# Tuning a helical minibinder against an archaeal HicB-like antitoxin

Target: MKSLGLTAVIWKEGKHYVSLCPQIDVSSFGLTKAEAMENLKEAASLYLEAAKQLKLPLPAKASYKKLVLPLKLAQ

Starting binder: GEEVLAYLRKRARTIKDPEEAREAAAAFNAFAKFLSVEDAEEVVDEFRQNPFPSPERLRQMEFKLERLRRQ

Predicted complex (target, then binder):
């Protein structure tokens, strides 16, 4: 059996959580992290089911690294 | 573009129960990024007129639409 591993990034925006799968550029939202993740999984699954038929981009391989920047507050 | 709009409209117009509403909303969430804001608004309007999408699903679609408007 072949499975496709995709990455989800989740963060809070105001009262909502936003979730994103960067490999297919699909995002979703929820009032909780779990809801945002569940909604993302539904959207990503539909994307993968239909993307070939709709001639849309399929997932690309990705690398993820932590970026450390020397930033200062407000200035 | 045009194929994505046709696909989403067809799903929205054929919603006949809550499960189809859930699936159509998920499809909108997955594919709306390929639409102009005007076309995305039309799809959301079709969802608003349908009795099956839950208020929660409509709010998710509205949030997605708002993010498209900000591009």
């Amino acid at each position: 059996m072949k499975s496709l591993g995709l990455t989800a990034v989740i963060w809070k925006e105001g009262k909502h959580y936003v979730s994103l799968c960067p490999q297919i550029d699909v995002s979703s939202f929820g009032l909780t992290k779990a809801e945002a993740m569940e909604n993302l999984k539904e959207a990503a699954s539909l994307y993968l089911e239909a993307a070939k038929q709709l001639k849309l981009p399929l997932p690309a391989k990705a690398s993820y690294k932590k970026l450390v920047l020397p930033l200062k507050l407000a200035q | 573009g045009e194929e994505v709009l046709a696909y989403l409209r067809k799903r929205a117009r054929t919603i006949k129960d809550p499960e189809e509403a859930r699936e159509a909303a998920a499809a909108f969430n997955a594919f709306a990024k390929f639409l102009s804001v005007e076309d995305a608004e039309e799809v959301v309007d079709e969802f608003r007129q349908n009795p099956f999408p839950s208020p929660e699903r409509l709010r998710q679609m509205e949030f997605k639409l708002e993010r498209l408007r900000r591009q």

The target is a HicB-like antitoxin from an archaeal toxin-antitoxin system, possibly just one domain of it. The site has a largely hydrophobic helical face, including A43, L46, Y47 and A50, beside strands carrying E13, H16 and the stretch from D25 to F29. The 71-residue binder lays its helix 2 along that face and brings helix 4 up to the strands.

All structures and binding outcomes here are computational predictions, and none comes from an assay. Each variant is compared with the parent, the best design so far, and its changes carry forward only if it outranks that parent.

## R57I, K64M and R67L

What happens when three positive charges on helix 4 become hydrophobic?

Result: The variant ranks lower. In the parent, binder R57 and R67 form salt bridges with target E42 and E13, while K64 hydrogen-bonds to target S27. The replacements cannot supply these polar interactions, a plausible reason why no reliable binding arrangement emerges.

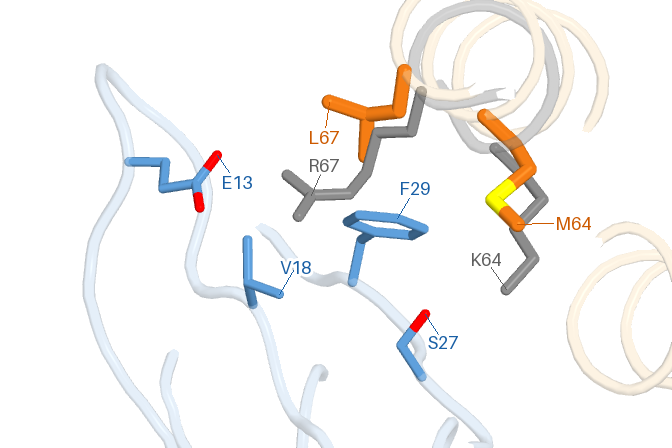
K64M and R67L near target E13, S27 and F29, with old side chains gray, new ones orange and target residues blue. Each close-up shows one of several predicted models, with close polar atoms joined by dashes; the description keeps to bonds found in a majority of the models.

## E3F, F31Y and R67M

How do two aromatic substitutions and a methionine fare?

Result: They underperform in silico, and the binder's placement is uncertain. Binder F31 normally nestles among target L46, Y47, A50, L54 and L56, where a hydroxyl may be hard to accommodate. R67M also removes the charge paired with target E13, while E3 only grazes target L54.

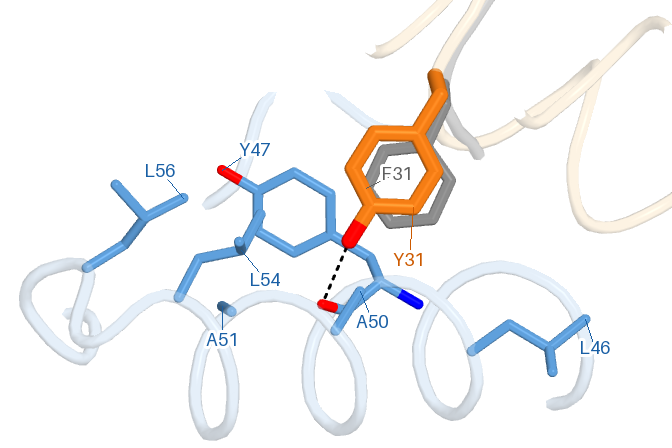
F31Y among target L46, Y47, A50, L54 and L56.

## A26W, N29S and Q60I

Is there room for tryptophan on helix 2, alongside serine and isoleucine elsewhere?

Result: The combination is predicted to be deleterious. Binder A26 sits against target E42 and L46, so tryptophan could crowd them. The other changes put at risk N29's hydrogen bonds to target S27 and S28, and Q60's to E35. Without a dependable model, these remain inferences.

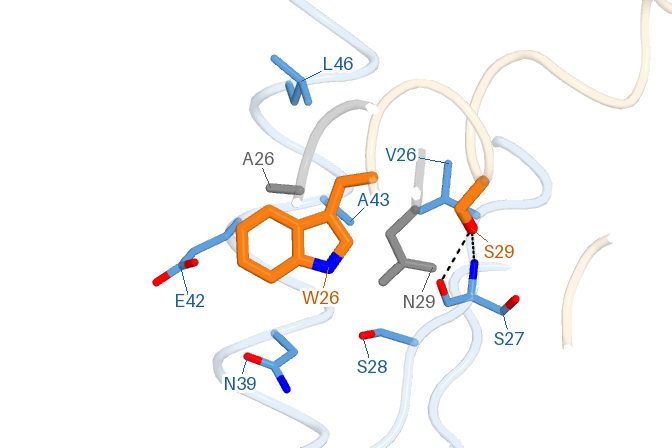
A26W and N29S near target S27, S28, E42, A43 and L46.

## R57A, E62Q and F63L

What follows from these three changes to helix 4?

Result: The set is predicted to be neutral, so the parent stays. Binder A57 gives up arginine's links to target N39 and E42, but L63 keeps the contact with target F29 and adds H16. Position 62 stays clear of the target. Binder Q60 gains a hydrogen bond to the target F29 backbone as a few other contacts lapse, so gains and losses may cancel.

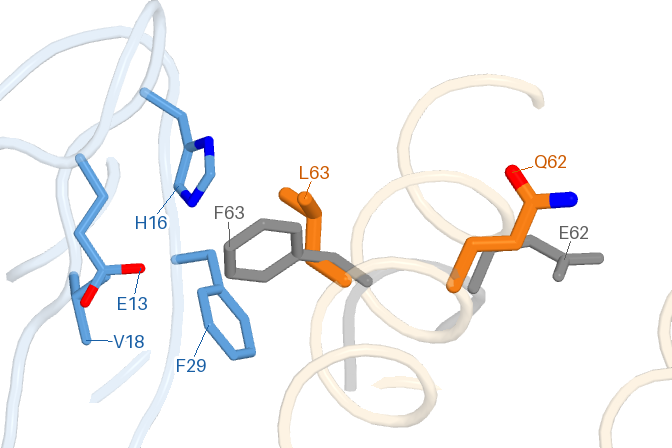
F63L and E62Q, with target E13, H16, V18 and F29.

## A27T, R57E and K64F

How does a charge reversal combine with threonine and phenylalanine?

Result: This variant ranks below the parent and has no convincing bound structure. R57E puts a negative charge near target E42, which may repel it, and K64F forfeits the hydrogen bond to target S27. Binder A27 only brushes target L46, leaving threonine's role unclear.

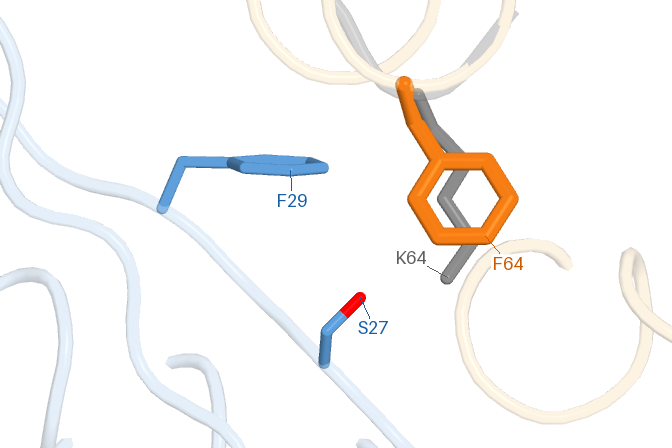
K64F beside target S27 and F29, with the variant laid onto the earlier design's pose.

## N29Q, Q60A and K64A

What if one polar side chain grows and two shrink?

Result: The design underperforms in silico. The alanines cannot replace the side-chain hydrogen bonds from binder Q60 to target E35 and from K64 to S27. Glutamine at 29 may be too long for asparagine's bonds to the strand, though the model is too uncertain to tell.

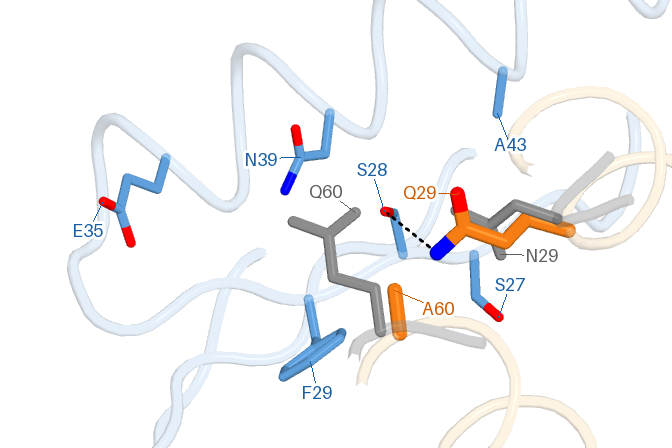
N29Q and Q60A near target S27, S28, E35 and N39.

## Q49R, F63L and K64Q

How does leucine at 63 fare with arginine at 49 and glutamine at 64?

Result: The variant ranks far higher and becomes the parent. Binder Q64 retains lysine's contacts with target S27 and F29 and adds a hydrogen bond to the S27 backbone. An amide can both donate and accept hydrogen bonds, which suits an exposed strand edge. L63 touches target H16 as well as F29, while R49, on helix 3, makes no lasting contact.

Binder E56 also picks up target H16 and L31, although helix 1 loses contacts and N29 lets go of the S27 backbone. Since F63L appeared earlier in a neutral set, K64Q is a likely contributor, but it is not tested alone.

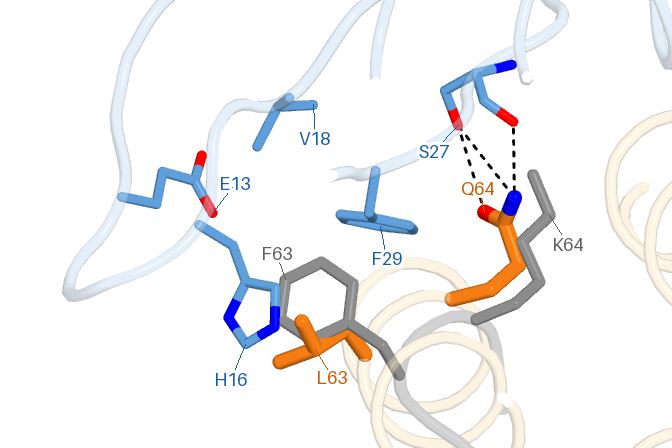
K64Q and F63L near target H16, S27 and F29.

## N29D, P53A and E62Q

What does an aspartate on helix 2 do alongside a loop alanine and a helix 4 glutamine?

Result: The trio is predicted to be beneficial and is carried forward. Binder D29 keeps the hydrogen bond to target S28 and now also nestles against it. A carboxylate is a good partner for a serine hydroxyl. A53 and Q62 make no persistent target contact, but could act indirectly.

Elsewhere, binder A26 meets target A43 and R57 hydrogen-bonds to N39, while E56 loses its new contacts and E23 comes near the like charge of target E42. No single change can claim the gain.

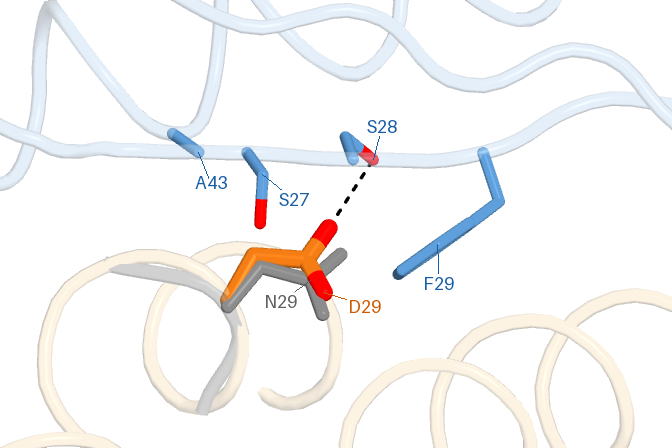
N29D beside target S27, S28, F29 and A43.

## A27M, Q64D and R70K

Can aspartate serve at 64, with methionine at 27 and lysine at 70?

Result: The variant ranks far lower and yields no trustworthy complex. Aspartate is shorter than binder Q64 and lacks its donor group, so it probably cannot make both bonds to target S27. Lysine keeps the charge that R70 offers target E13, while methionine adds bulk near target L46.

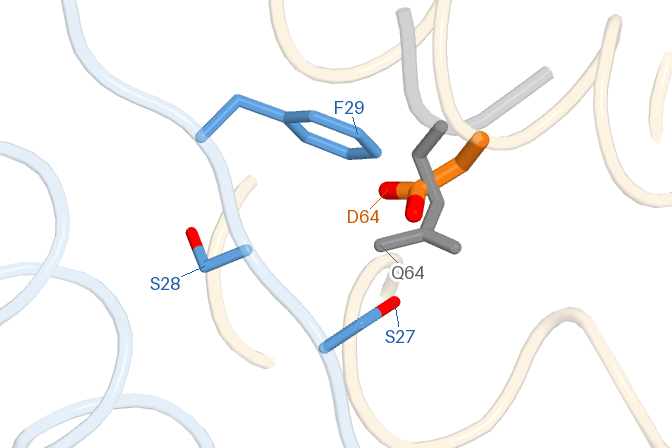
Q64D beside target S27, S28 and F29.

## R22P, A30T and Q64L

How do proline and threonine on helix 2 combine with leucine at 64?

Result: The set is predicted to be strongly deleterious, with no clear docking position. Proline removes binder R22's salt bridge to target E42 and may distort the helix. Threonine could crowd the spot where A30 meets target A43 and Y47, and leucine's side chain cannot hydrogen-bond to S27.

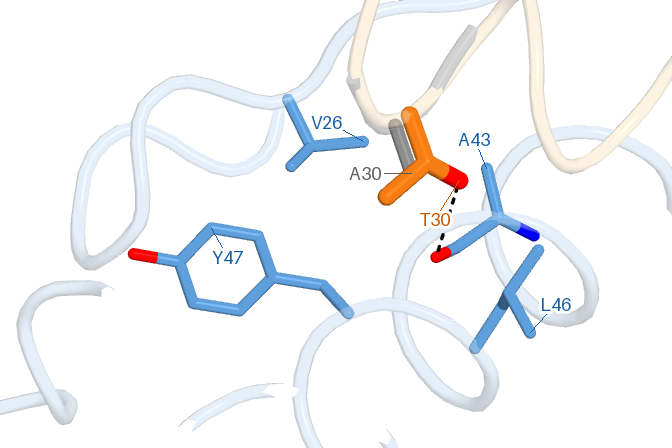
A30T near target V26, A43, L46 and Y47.

## R22I, D29N and F34M

What happens when asparagine returns to 29, together with isoleucine and methionine?

Result: The design underperforms badly in silico, and its placement is unresolved. Binder R22's salt bridge to target E42 is no longer possible, and F34's ring is gone from beside target Y47 and L56. Asparagine served in earlier parents, so these other losses may matter more.

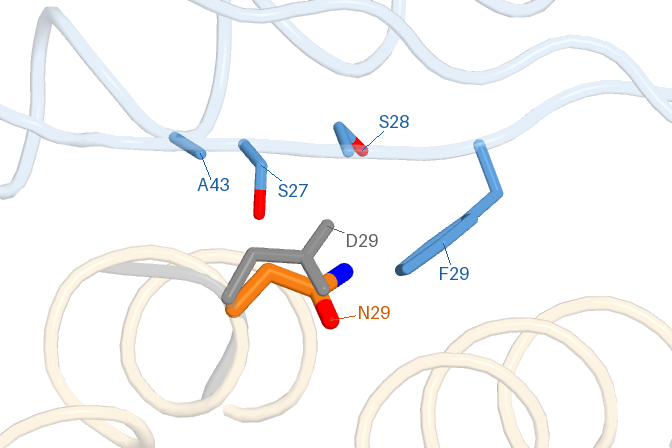
D29N beside target S27, S28, F29 and A43.

## R22V, K33R and F34I

Does helix 2 accept two branched side chains and an arginine?

Result: The variant ranks lower. Binder V22 loses touch with target E42, and I34 keeps target L56 but no longer reaches Y47. R33 forms a salt bridge with target D25 and keeps the bond to its backbone, but drops the one to I24. The new charge pair apparently cannot offset the losses.

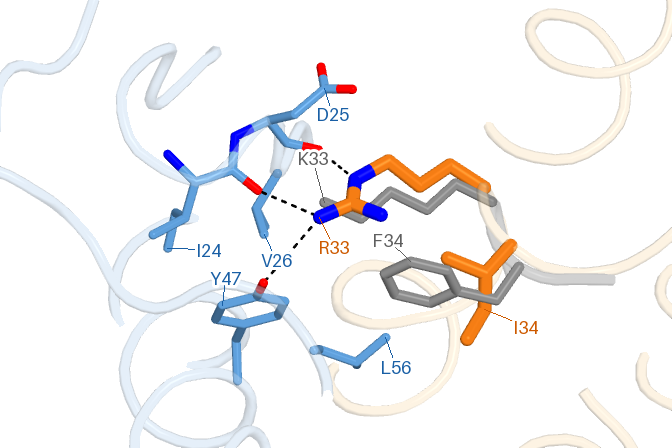
K33R and F34I near target I24, D25, Y47 and L56.

## R59M, Q64E and R70A

What if helix 4 loses two arginines and gains a glutamate?

Result: It falls far below the parent in silico. Binder E64 still contacts target F29 and the S27 side chain, but loses the backbone bond, plausibly because it lacks glutamine's donor group. A70 gives up the salt bridge to target E13. M59 preserves the contact with target L31, and binder R67 gains a salt bridge to D25, without rescuing the design.

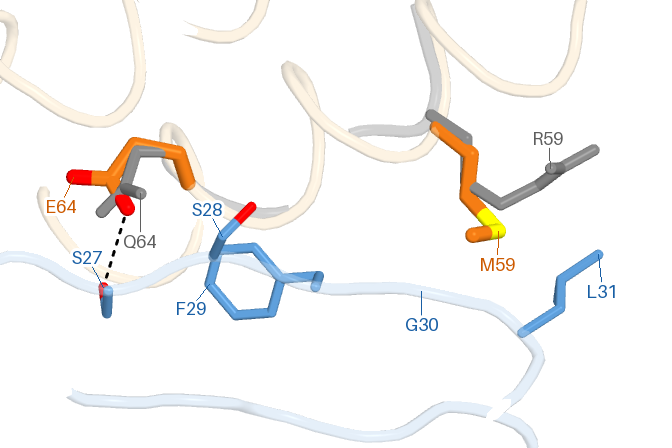
Q64E and R59M near target S27, F29 and L31.

## E23R, D29L and Q64Y

How does a charge reversal at 23 fare with leucine at 29 and tyrosine at 64?

Result: The combination is predicted to be highly deleterious. Binder R23 removes a like-charge clash with target E42 but scarcely reaches it. L29 and Y64 both rest against target F29, yet the hydrogen bonds to S28 and S27 disappear, as does R59's contact with target L31. Nonpolar contact seems a poor substitute for those bonds.

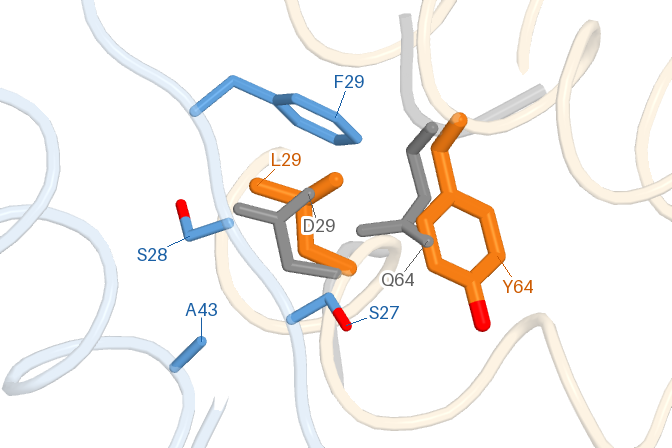
D29L and Q64Y near target S27, S28 and F29.

## A26V, R59I and Q64A

What comes of branching at 26 and 59 while trimming 64?

Result: The variant ranks much lower, with no reliable bound model. Alanine removes binder Q64's hydrogen bonds to target S27. Valine may be too wide where A26 meets target E42 and A43, and isoleucine may lack R59's reach to target L31.

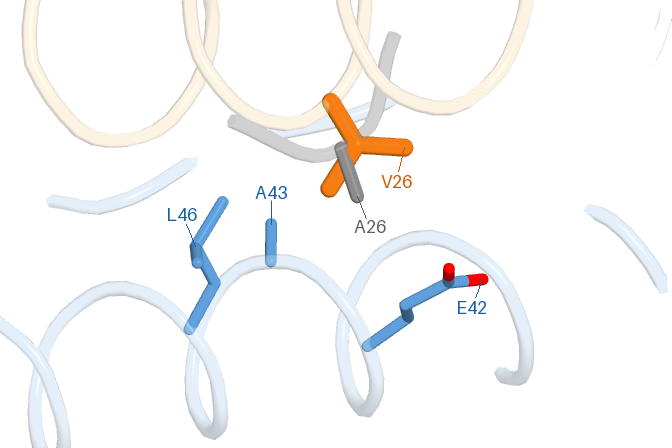
A26V beside target E42, A43 and L46.

## D29M, F31A and L63E

What follows from methionine and alanine on helix 2, plus glutamate on helix 4?

Result: The design underperforms by a wide margin in silico and cannot be placed with confidence. F31A likely leaves a gap in the target's hydrophobic patch. D29M removes the carboxylate that bonds to target S28, and L63E puts a charge where leucine meets target H16 and F29.

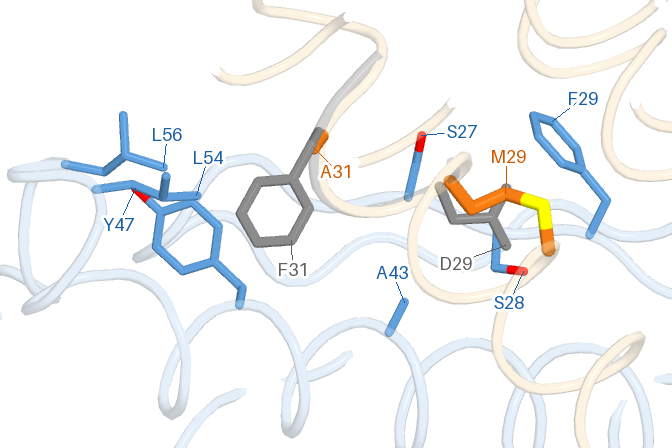
F31A and D29M near target S28, Y47, L54 and L56, with the variant laid onto the earlier design's pose.

## A26D, A30R and K33R

Can helix 2 take two more charges and a lysine-to-arginine swap?

Result: These changes rank far below the parent, with no settled complex. Binder D26 would face the like charge of target E42, and R30 would need room where alanine fits against target A43 and Y47. R33 kept contact with target D25 in an earlier variant, making the alanine replacements the likelier culprits.

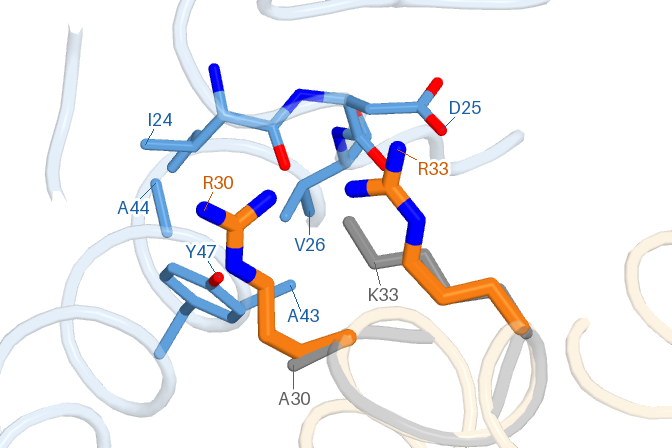
A30R and K33R near target D25, A43 and Y47, with the variant laid onto the earlier design's pose.

## What this target wants from a binder

The best design carries N29D, Q49R, P53A, E62Q, F63L and K64Q. It ranks far above the start, and its interface is predicted with confidence.

Final binder: GEEVLAYLRKRARTIKDPEEAREAAAAFDAFAKFLSVEDAEEVVDEFRRNPFASPERLRQMQLQLERLRRQ

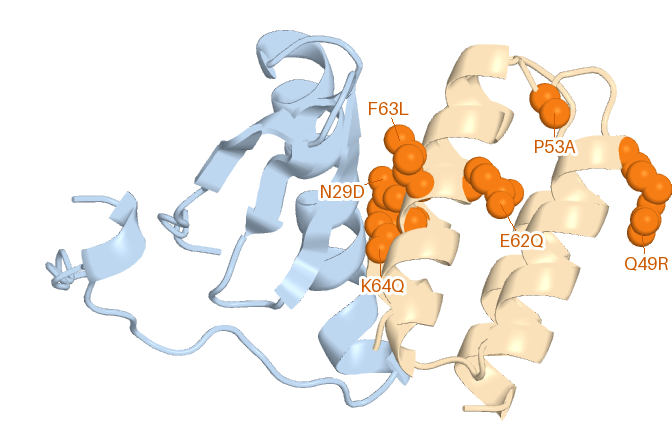
The whole final complex, with the target pale blue, the binder pale orange and side chains that differ from the start as orange spheres.

Every variant combines several changes, so preferences at single positions are inferences. Along the target's helical face, the predictions favor small alanines at binder positions 26 and 30, with phenylalanines at 31 and 34 covering the patch around target Y47 and L56.

Along the strands, they favor well-matched hydrogen-bonding groups: binder Q64 for target S27, D29 for S28, and K33 for the backbone of I24 and D25. Leucine at 63 suits target H16 and F29. At the rim, binder R22 and R70 pair with target E42 and E13, while R57 appears more dispensable.

The predictions argue against bulk or charge at binder positions 26 and 30, replacing either phenylalanine, and stripping the rim of its positive charges. They also disfavor trading the hydrogen bonds at 29 and 64 for hydrophobic contact, or exchanging the amide at 64 for an acid.